# Reshaping a minibinder against a terminase small subunit

Our target was a terminase small subunit from an unclassified Caudoviricetes virus, or possibly one domain of that protein. The site was a largely helical surface, with hydrophobic side chains lying among charged ones.

Target sequence: MINHYARATPNTRQGKLIEKAMEQAVKETAIKHGNYRDRLQAIELLFFEGYSVPKVSMILSFSERTIQRWKIDFVNSVGKNAGF

We began with this 94-residue minibinder: MYEEAMEGLEDMKAFLEILLKKATSEEDKEAVRTQLEEVKKLQEELEASGGKVSITDYWIALALVALITDIAESLGFTPKEIEKALKDAIEFVQ

Computed backbone of the complex, before any changes:
Amino acid sequence: MINHYARATPNTRQGKLIEKAMEQAVKETAIKHGNYRDRLQAIELLFFEGYSVPKVSMILSFSERTIQRWKIDFVNSVGKNAGF
Amino acid sequence: MYEEAMEGLEDMKAFLEILLKKATSEEDKEAVRTQLEEVKKLQEELEASGGKVSITDYWIALALVALITDIAESLGFTPKEIEKALKDAIEFVQ
Repeated sequence: MINHYARATPNTRQGKLIEKAMEQAVKETAIKHGNYRDRLQAIELLFFEGYSVPKVSMILSFSERTIQRWKIDFVNSVGKNAGF
Repeated sequence: MYEEAMEGLEDMKAFLEILLKKATSEEDKEAVRTQLEEVKKLQEELEASGGKVSITDYWIALALVALITDIAESLGFTPKEIEKALKDAIEFVQ
């Protein structure tokens, strides 16, 4: 495993909760949506590369509305799995 | 990371071939064939990356374990049988 988690917050219990919730959100995305590859690629660009919705829209060739919808879907899934 | 990912993808391919033989309905066969194509696609993407494994690649592998597990359970495989068949894949995404 690459040391991406070395950049996590000092609160390991909260960091583990969020990480687990993200993994569950990934699984839910895959089960619910046939286009999960595109959705997950958009999420990586938005949250890990820090690109704006318009930029991701241009990179992936999907409308800004589509990218925004995928962002919202994922954030809601993470929140649900983290108990928000 | 690359060798572990590829070992996991080989587990997935081998198990999907077993599931394809077990599947009796065309719907189940199509579900298995779809995942087999997705595993091959990820394998090709990793090879093209020059041995790098991105966070997206890791997430796709995690997604594939979940989807293959769902199919296997619907075909009557137990969690223990699935864990054994996908040992390297689960270790990679763990």

Every structure and binding outcome here came from computation, and nothing was measured.

The binder's helix 3 lay across a patch that included target V26, A30, Y36 and L40, while its helix 2 faced target R37. All mutations were in the binder. Each mutant was built on the baseline, meaning the best design so far, and compared with it.

## 1. E38F

With E38F, predicted affinity fell sharply. Binder E38, on helix 2, had formed a salt bridge and a backbone hydrogen bond with target R37, whereas the mutant could not be placed reliably on the target. Phenylalanine has no charge to offer an arginine, so losing that pairing was a likely cause. The starting design remained the baseline.

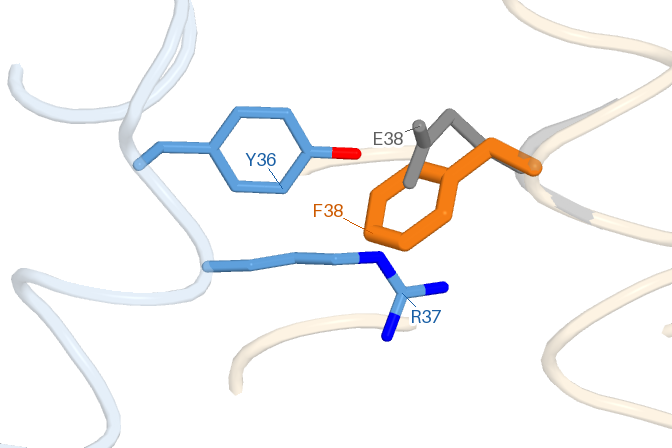
E38F laid onto the earlier design's pose, with the old side chain gray, the new one orange, and target Y36 and R37 blue. Dashes in these pictures mark polar contacts in a single prediction; the description keeps to bonds found in a majority of the models.

## 2. A66S+L67H

Predicted binding was reduced by A66S+L67H. On helix 3, binder A66 had rested against target K27, and binder L67 against target A30, I31 and Y36. Both replacements added polarity, but with no dependable model of the new complex, neither could be singled out.

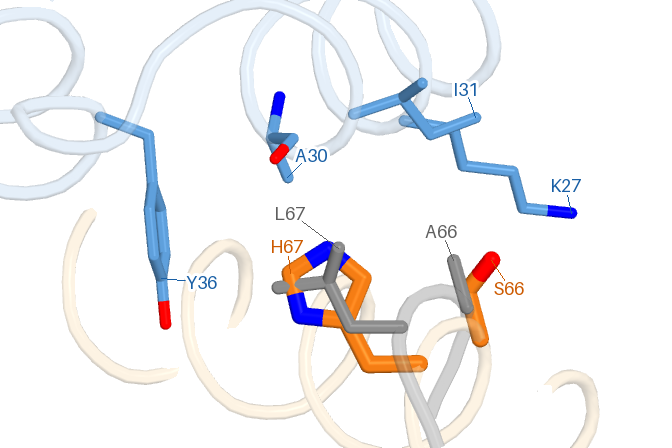
A66S and L67H beside target K27, A30, I31 and Y36.

## 3. T56S+A63H

T56S+A63H was computed to be strongly unfavorable. Before the change, binder T56 had met target Q41 and binder A63 had met target Y36; afterward, the docking was uncertain. Serine removed a methyl group from helix 3, while histidine put a ring where only a methyl had been. Lost packing, crowding or both could have been responsible.

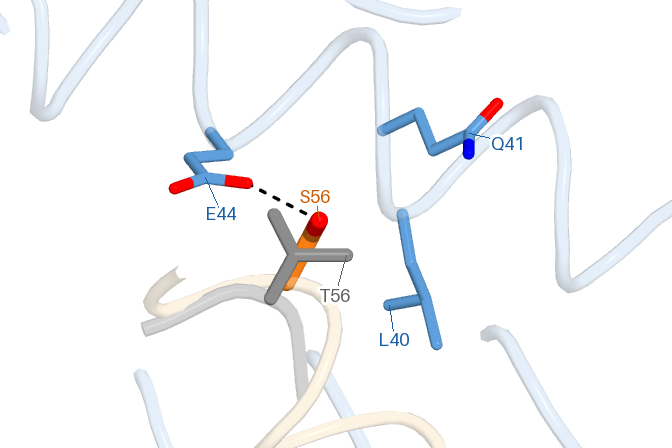
T56S with target L40, Q41 and E44.

## 4. K41D+W59F

The modelled interaction got weaker with K41D+W59F. Binder K41 had lain against target R37 despite their like charges, and binder W59 had covered target V26, L40, I43, E44 and F48. On paper, aspartate should suit a neighboring arginine, but this mutant yielded no trustworthy complex, and the effects of its mutations could not be separated.

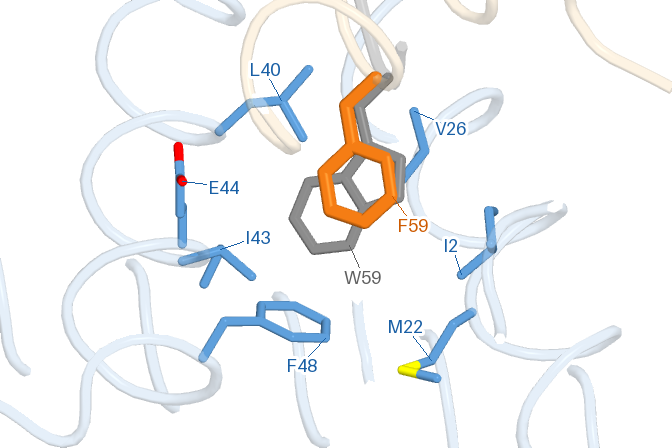
W59F among target V26, L40, I43, E44 and F48.

## 5. E38Y+E45W

E38Y+E45W greatly reduced predicted binding. These helix 2 glutamates had each formed a salt bridge with target R37, and with aromatic rings in their place the binder found no clear position. As with E38F, the result suggested that negative charge beside this arginine mattered.

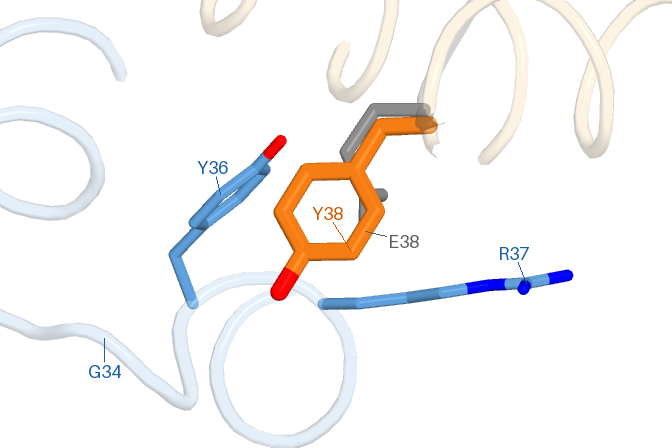
E38Y near target G34, Y36 and R37.

## 6. L62Q

After the single mutation L62Q, predicted affinity fell steeply. Binder L62, on helix 3, had nestled against target E23, V26 and K27, and the glutamine version gave no credible complex. Remember that glutamate and lysine have hydrocarbon stems beneath their charged tips. Together with the valine, those stems probably made a surface better suited to a hydrophobic side chain than to an amide.

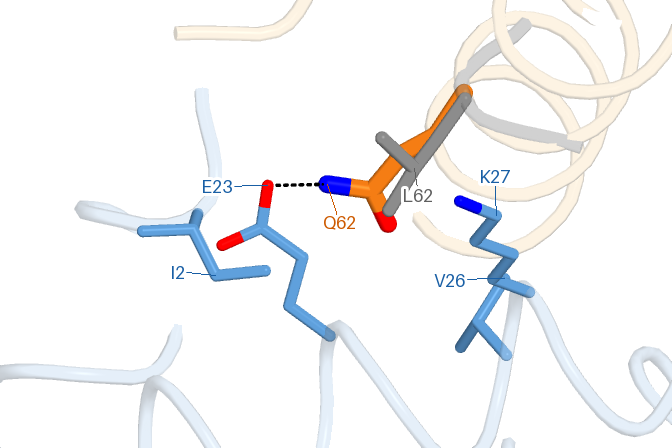
L62Q with target I2, E23, V26 and K27.

## 7. W59L

Predicted affinity rose with W59L, and this mutant became the baseline. The tryptophan on helix 3 had spread over target V26, L40, I43, E44 and F48, while leucine kept only target L40. A smaller footprint did not itself explain the gain. Perhaps an aliphatic side chain fitted this hydrophobic patch more comfortably than a large, rigid ring system.

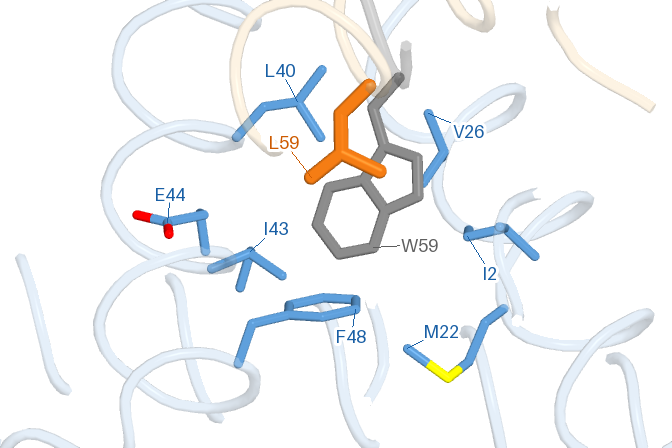
W59L among target V26, L40, I43, E44 and F48.

## 8. V53E+A66E

On the baseline now carrying L59, V53E+A66E made the modelled interaction much weaker. Binder V53, in a loop, had grazed target Y5, and binder A66 had sat against target K27. Glutamate might have paired with that lysine, but no reliable structure emerged to show it, or to reveal which new charge was costly.

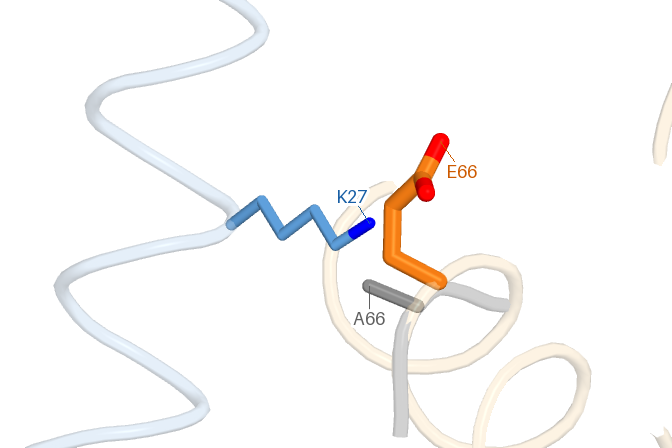
A66E beside target K27.

## 9. K41W+L67I+E91I

Predicted binding was severely reduced for K41W+L67I+E91I. Binder K41 had leaned on target R37, binder L67 had contacted target A30, I31 and Y36, and binder E91, on helix 4, had lacked a consistent partner. The mutations added bulk, shifted a branch point and removed charges all at once. With the binder's placement unresolved, the cause stayed open.

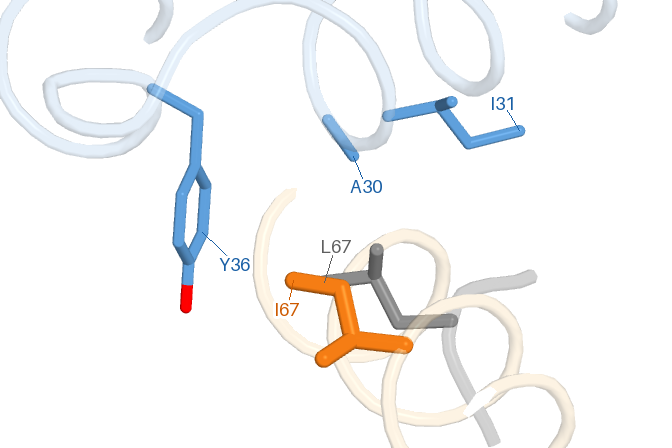
L67I with target A30, I31 and Y36.

## 10. L42Y+E45R+T56E

For L42Y+E45R+T56E, predicted affinity fell a long way. In the baseline, binder L42 and E45 had only brushed target R37, while binder T56 lay against target Q41. The mutant had no convincing bound arrangement. Repulsion was one possibility, since it brought an arginine near target R37 and a glutamate near target E44.

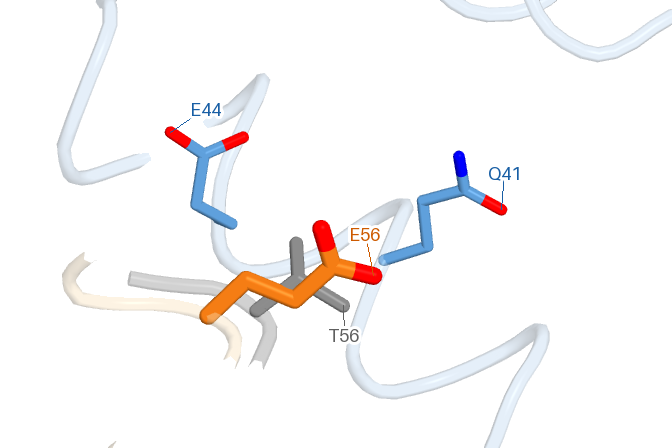
T56E laid onto the earlier design's pose, with target Q41 and E44.

## 11. L64R+V93A

The pair L64R+V93A was computed to be highly unfavorable. Binder L64, on helix 3, had made glancing contact with target Y36, as had binder V93, on helix 4, with target M1, I2 and E23. The new complex could not be modelled with confidence. Such light contacts hardly explained so large a loss, though these hydrophobic residues may also have supported the binder's own fold.

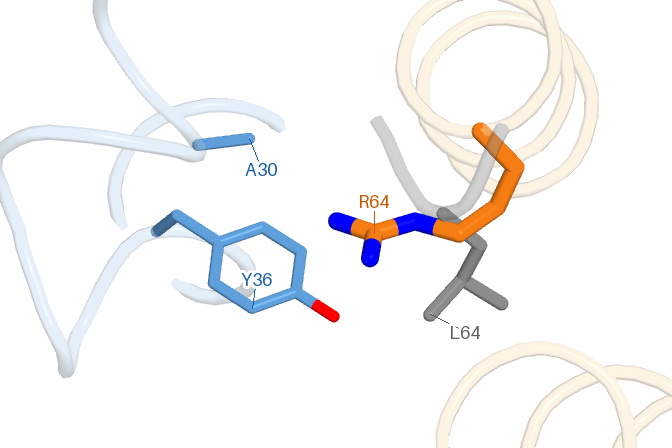
L64R near target A30 and Y36.

## 12. K41Q

K41Q, on its own, reduced predicted binding. Binder K41 had pressed against target R37, positive beside positive, yet a neutral glutamine left the binder without a well-defined position. The lysine's packing, or its attraction to glutamates on its own helix, may have outweighed the repulsion. The lesson was that removing an apparent charge conflict need not help.

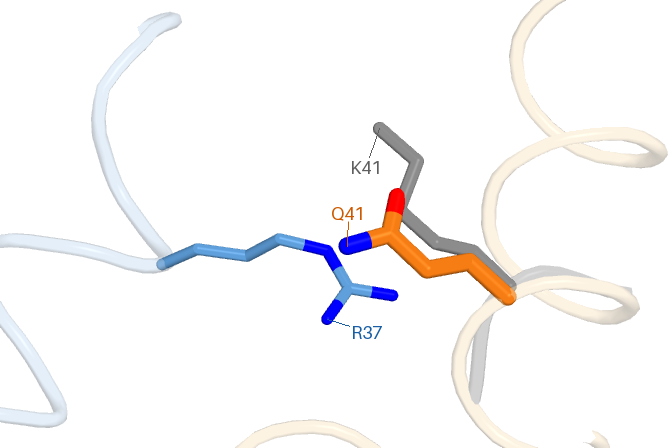
K41Q beside target R37.

## 13. L59M+L62I

The modelled interaction got stronger with L59M+L62I, and both mutations were carried forward. Where binder L59 had reached only target L40, methionine also reached target V26 and I43. Binder I62 kept the leucine's contacts with target E23 and V26 and added target K27. Nearby, binder T56 gained hydrogen bonding to target E44, including through the backbone.

Methionine's long, flexible chain plausibly followed the hydrophobic surface without tryptophan's bulk, while isoleucine kept position 62 nonpolar. Because they arrived together, the credit belonged to the pair.

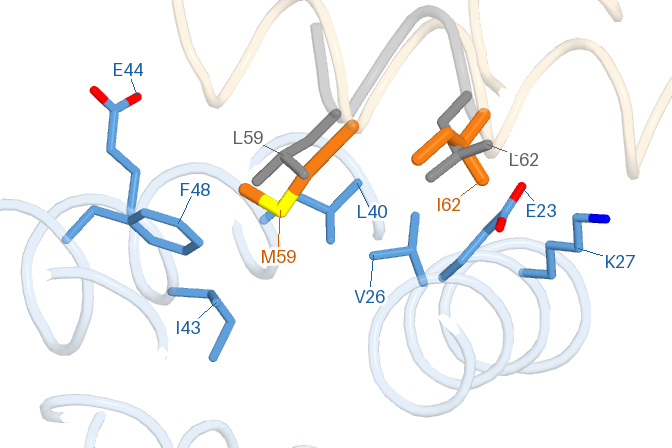
L59M and L62I with target E23, V26, K27, L40 and I43.

## 14. I55A+L64T+V93F

Against that new baseline, predicted affinity fell heavily with I55A+L64T+V93F. Binder I55, on helix 3, had contacted target E44 and F48, and alanine retained only the latter. Binder positions 64 and 93 lost their faint contacts with target Y36 and E23, respectively.

The changes spread further. Binder M59 picked up target F48, and binder I60 picked up target Y36 and L40. However, backbone hydrogen bonds disappeared between binder E38 and target R37 and between binder T56 and target E44, and binder K41 stopped resting on target R37. The extra hydrophobic contact apparently did not make up for these losses.

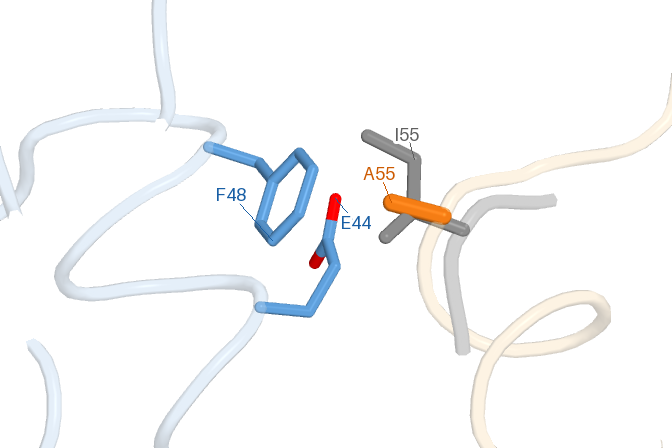
I55A beside target E44 and F48.

## 15. A63V+A66D+L67Q

Predicted binding was improved by A63V+A66D+L67Q, and all three helix 3 mutations entered the baseline. Binder V63 kept alanine's contact with target Y36 and extended to target V26 and A30. Binder D66 stayed against target K27, while binder Q67 only skimmed target A30 and I31 and no longer met target Y36. Elsewhere, binder E38 gained a hydrogen bond to target Y36 and binder T56 reached target L40, although binder I62 lost target V26.

Valine may have filled space that alanine left empty. Aspartate may have complemented the lysine's charge, but no salt bridge appeared, and glutamate at that position had belonged to an unfavorable pair. None of these mutations was tested alone.

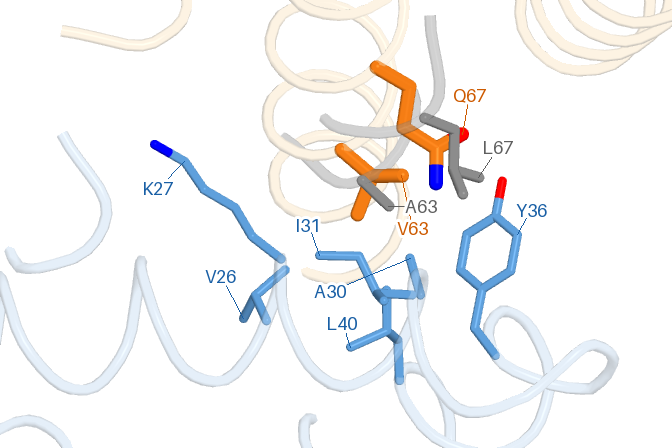
A63V and L67Q with target V26, A30, I31 and Y36.

## 16. L16A+T34K+K41L

L16A+T34K+K41L left predicted binding essentially unchanged, so the baseline stood. Binder positions 16 and 34, on helices 1 and 2, had no lasting target contact before or after. Binder L41 touched target R37 more lightly than lysine had, and binder E45 lost its salt bridge to that arginine. Relief of repulsion may have offset those losses; in this combination, at least, the lysine was replaceable.

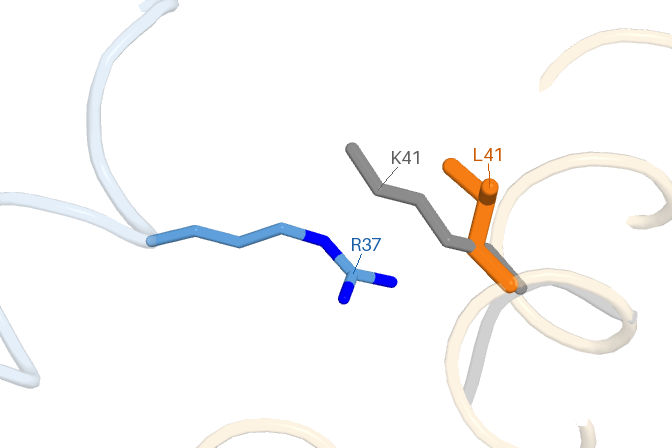
K41L beside target R37.

## 17. E38D+K41Q

With E38D+K41Q, the modelled interaction got weaker. Binder D38 preserved the backbone hydrogen bond with target R37 but lost glutamate's salt bridge to it, along with the hydrogen bond to target Y36. Binder Q41 still lay against target R37. Aspartate is one carbon shorter than glutamate, so reach may have mattered as well as charge, although K41Q had already been unfavorable alone.

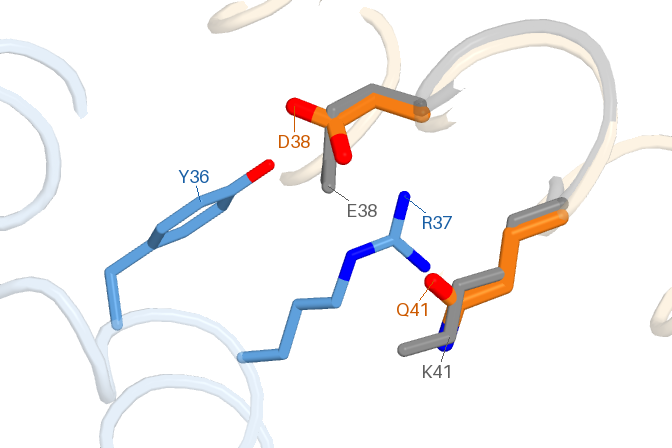
E38D and K41Q with target Y36 and R37.

## 18. M1P+G51K

Predicted affinity held about level with M1P+G51K, and the mutations were not kept. Neither of these binder loop positions engaged the target steadily in either version. Adding proline and removing glycine both restrict a backbone, but these loops seemed to tolerate it.

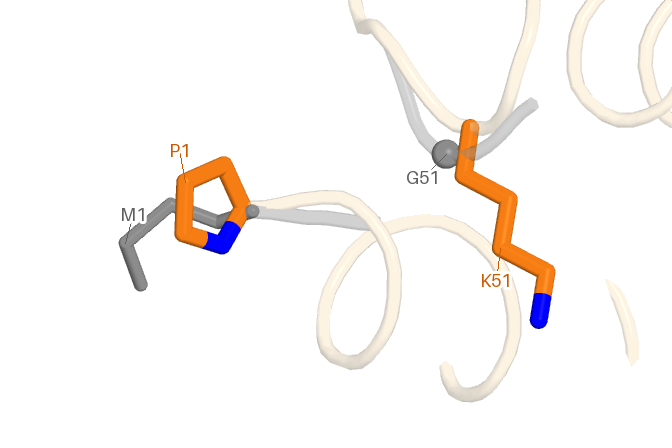
M1P and G51K, with no target residue close enough to draw.

## 19. K13E+K80E

K13E+K80E was computed to be roughly neutral, leaving the baseline in place. The binder's lysines, on helices 1 and 4, had made no persistent target contact, and neither did the glutamates. These charge reversals probably mattered little because they lay away from the interface.

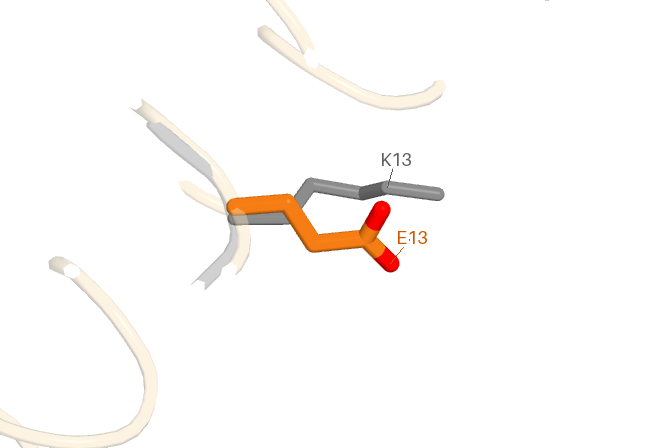
K13E, with no target residue near enough to show.

## The final design and what the predictions favored

The best design overall was mutant 15, which differed from the start by W59M+L62I+A63V+A66D+L67Q. Its predicted binding was greatly improved over the starting design, and its interface was modelled with confidence.

Final sequence: MYEEAMEGLEDMKAFLEILLKKATSEEDKEAVRTQLEEVKKLQEELEASGGKVSITDYMIAIVLVDQITDIAESLGFTPKEIEKALKDAIEFVQ

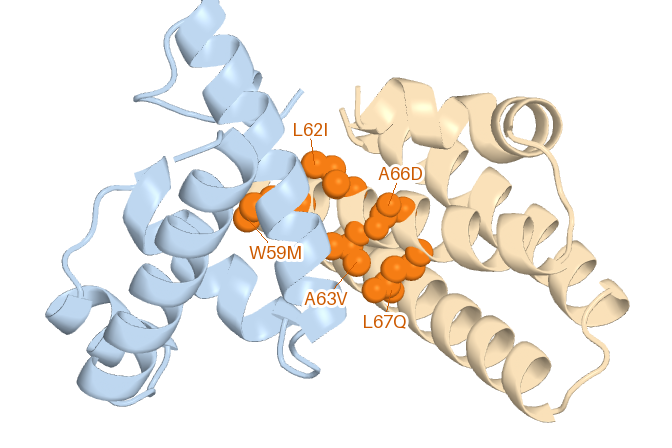
The whole final complex, with the target pale blue, the binder pale orange, and side chains that differ from the start as orange spheres.

So what did this target want from a binder? Along helix 3, the predictions favored nonpolar side chains of moderate size. At binder position 59, facing target V26, L40 and I43, leucine was preferred to tryptophan, and methionine did better still when paired with I62. Position 62 accepted leucine or isoleucine beside target K27. Valine at 63 met target V26, A30 and Y36, and was favored together with the polar D66 and Q67 farther along the helix.

Around that center, the predictions favored keeping the polar contacts: binder E38 with target Y36 and R37, and binder T56 with target E44. Binder K41, E45 and I60 also surrounded target R37, while binder I55 covered target Y5, E44 and F48. Binder Y58 and Q94 hydrogen-bonded to the backbone of target M1, though neither was ever varied.

The clearest things to avoid, judging from single mutations, were phenylalanine at binder position 38, glutamine at 62 and, less severely, glutamine at 41. Combinations that put histidine at 63, trimmed I55, or replaced T56 or the lightly contacting L64 and V93 were also strongly disfavored, without any one mutation being isolated. Overall, the predictions favored a closely fitting aliphatic face on helix 3, flanked by a glutamate long enough to reach target R37.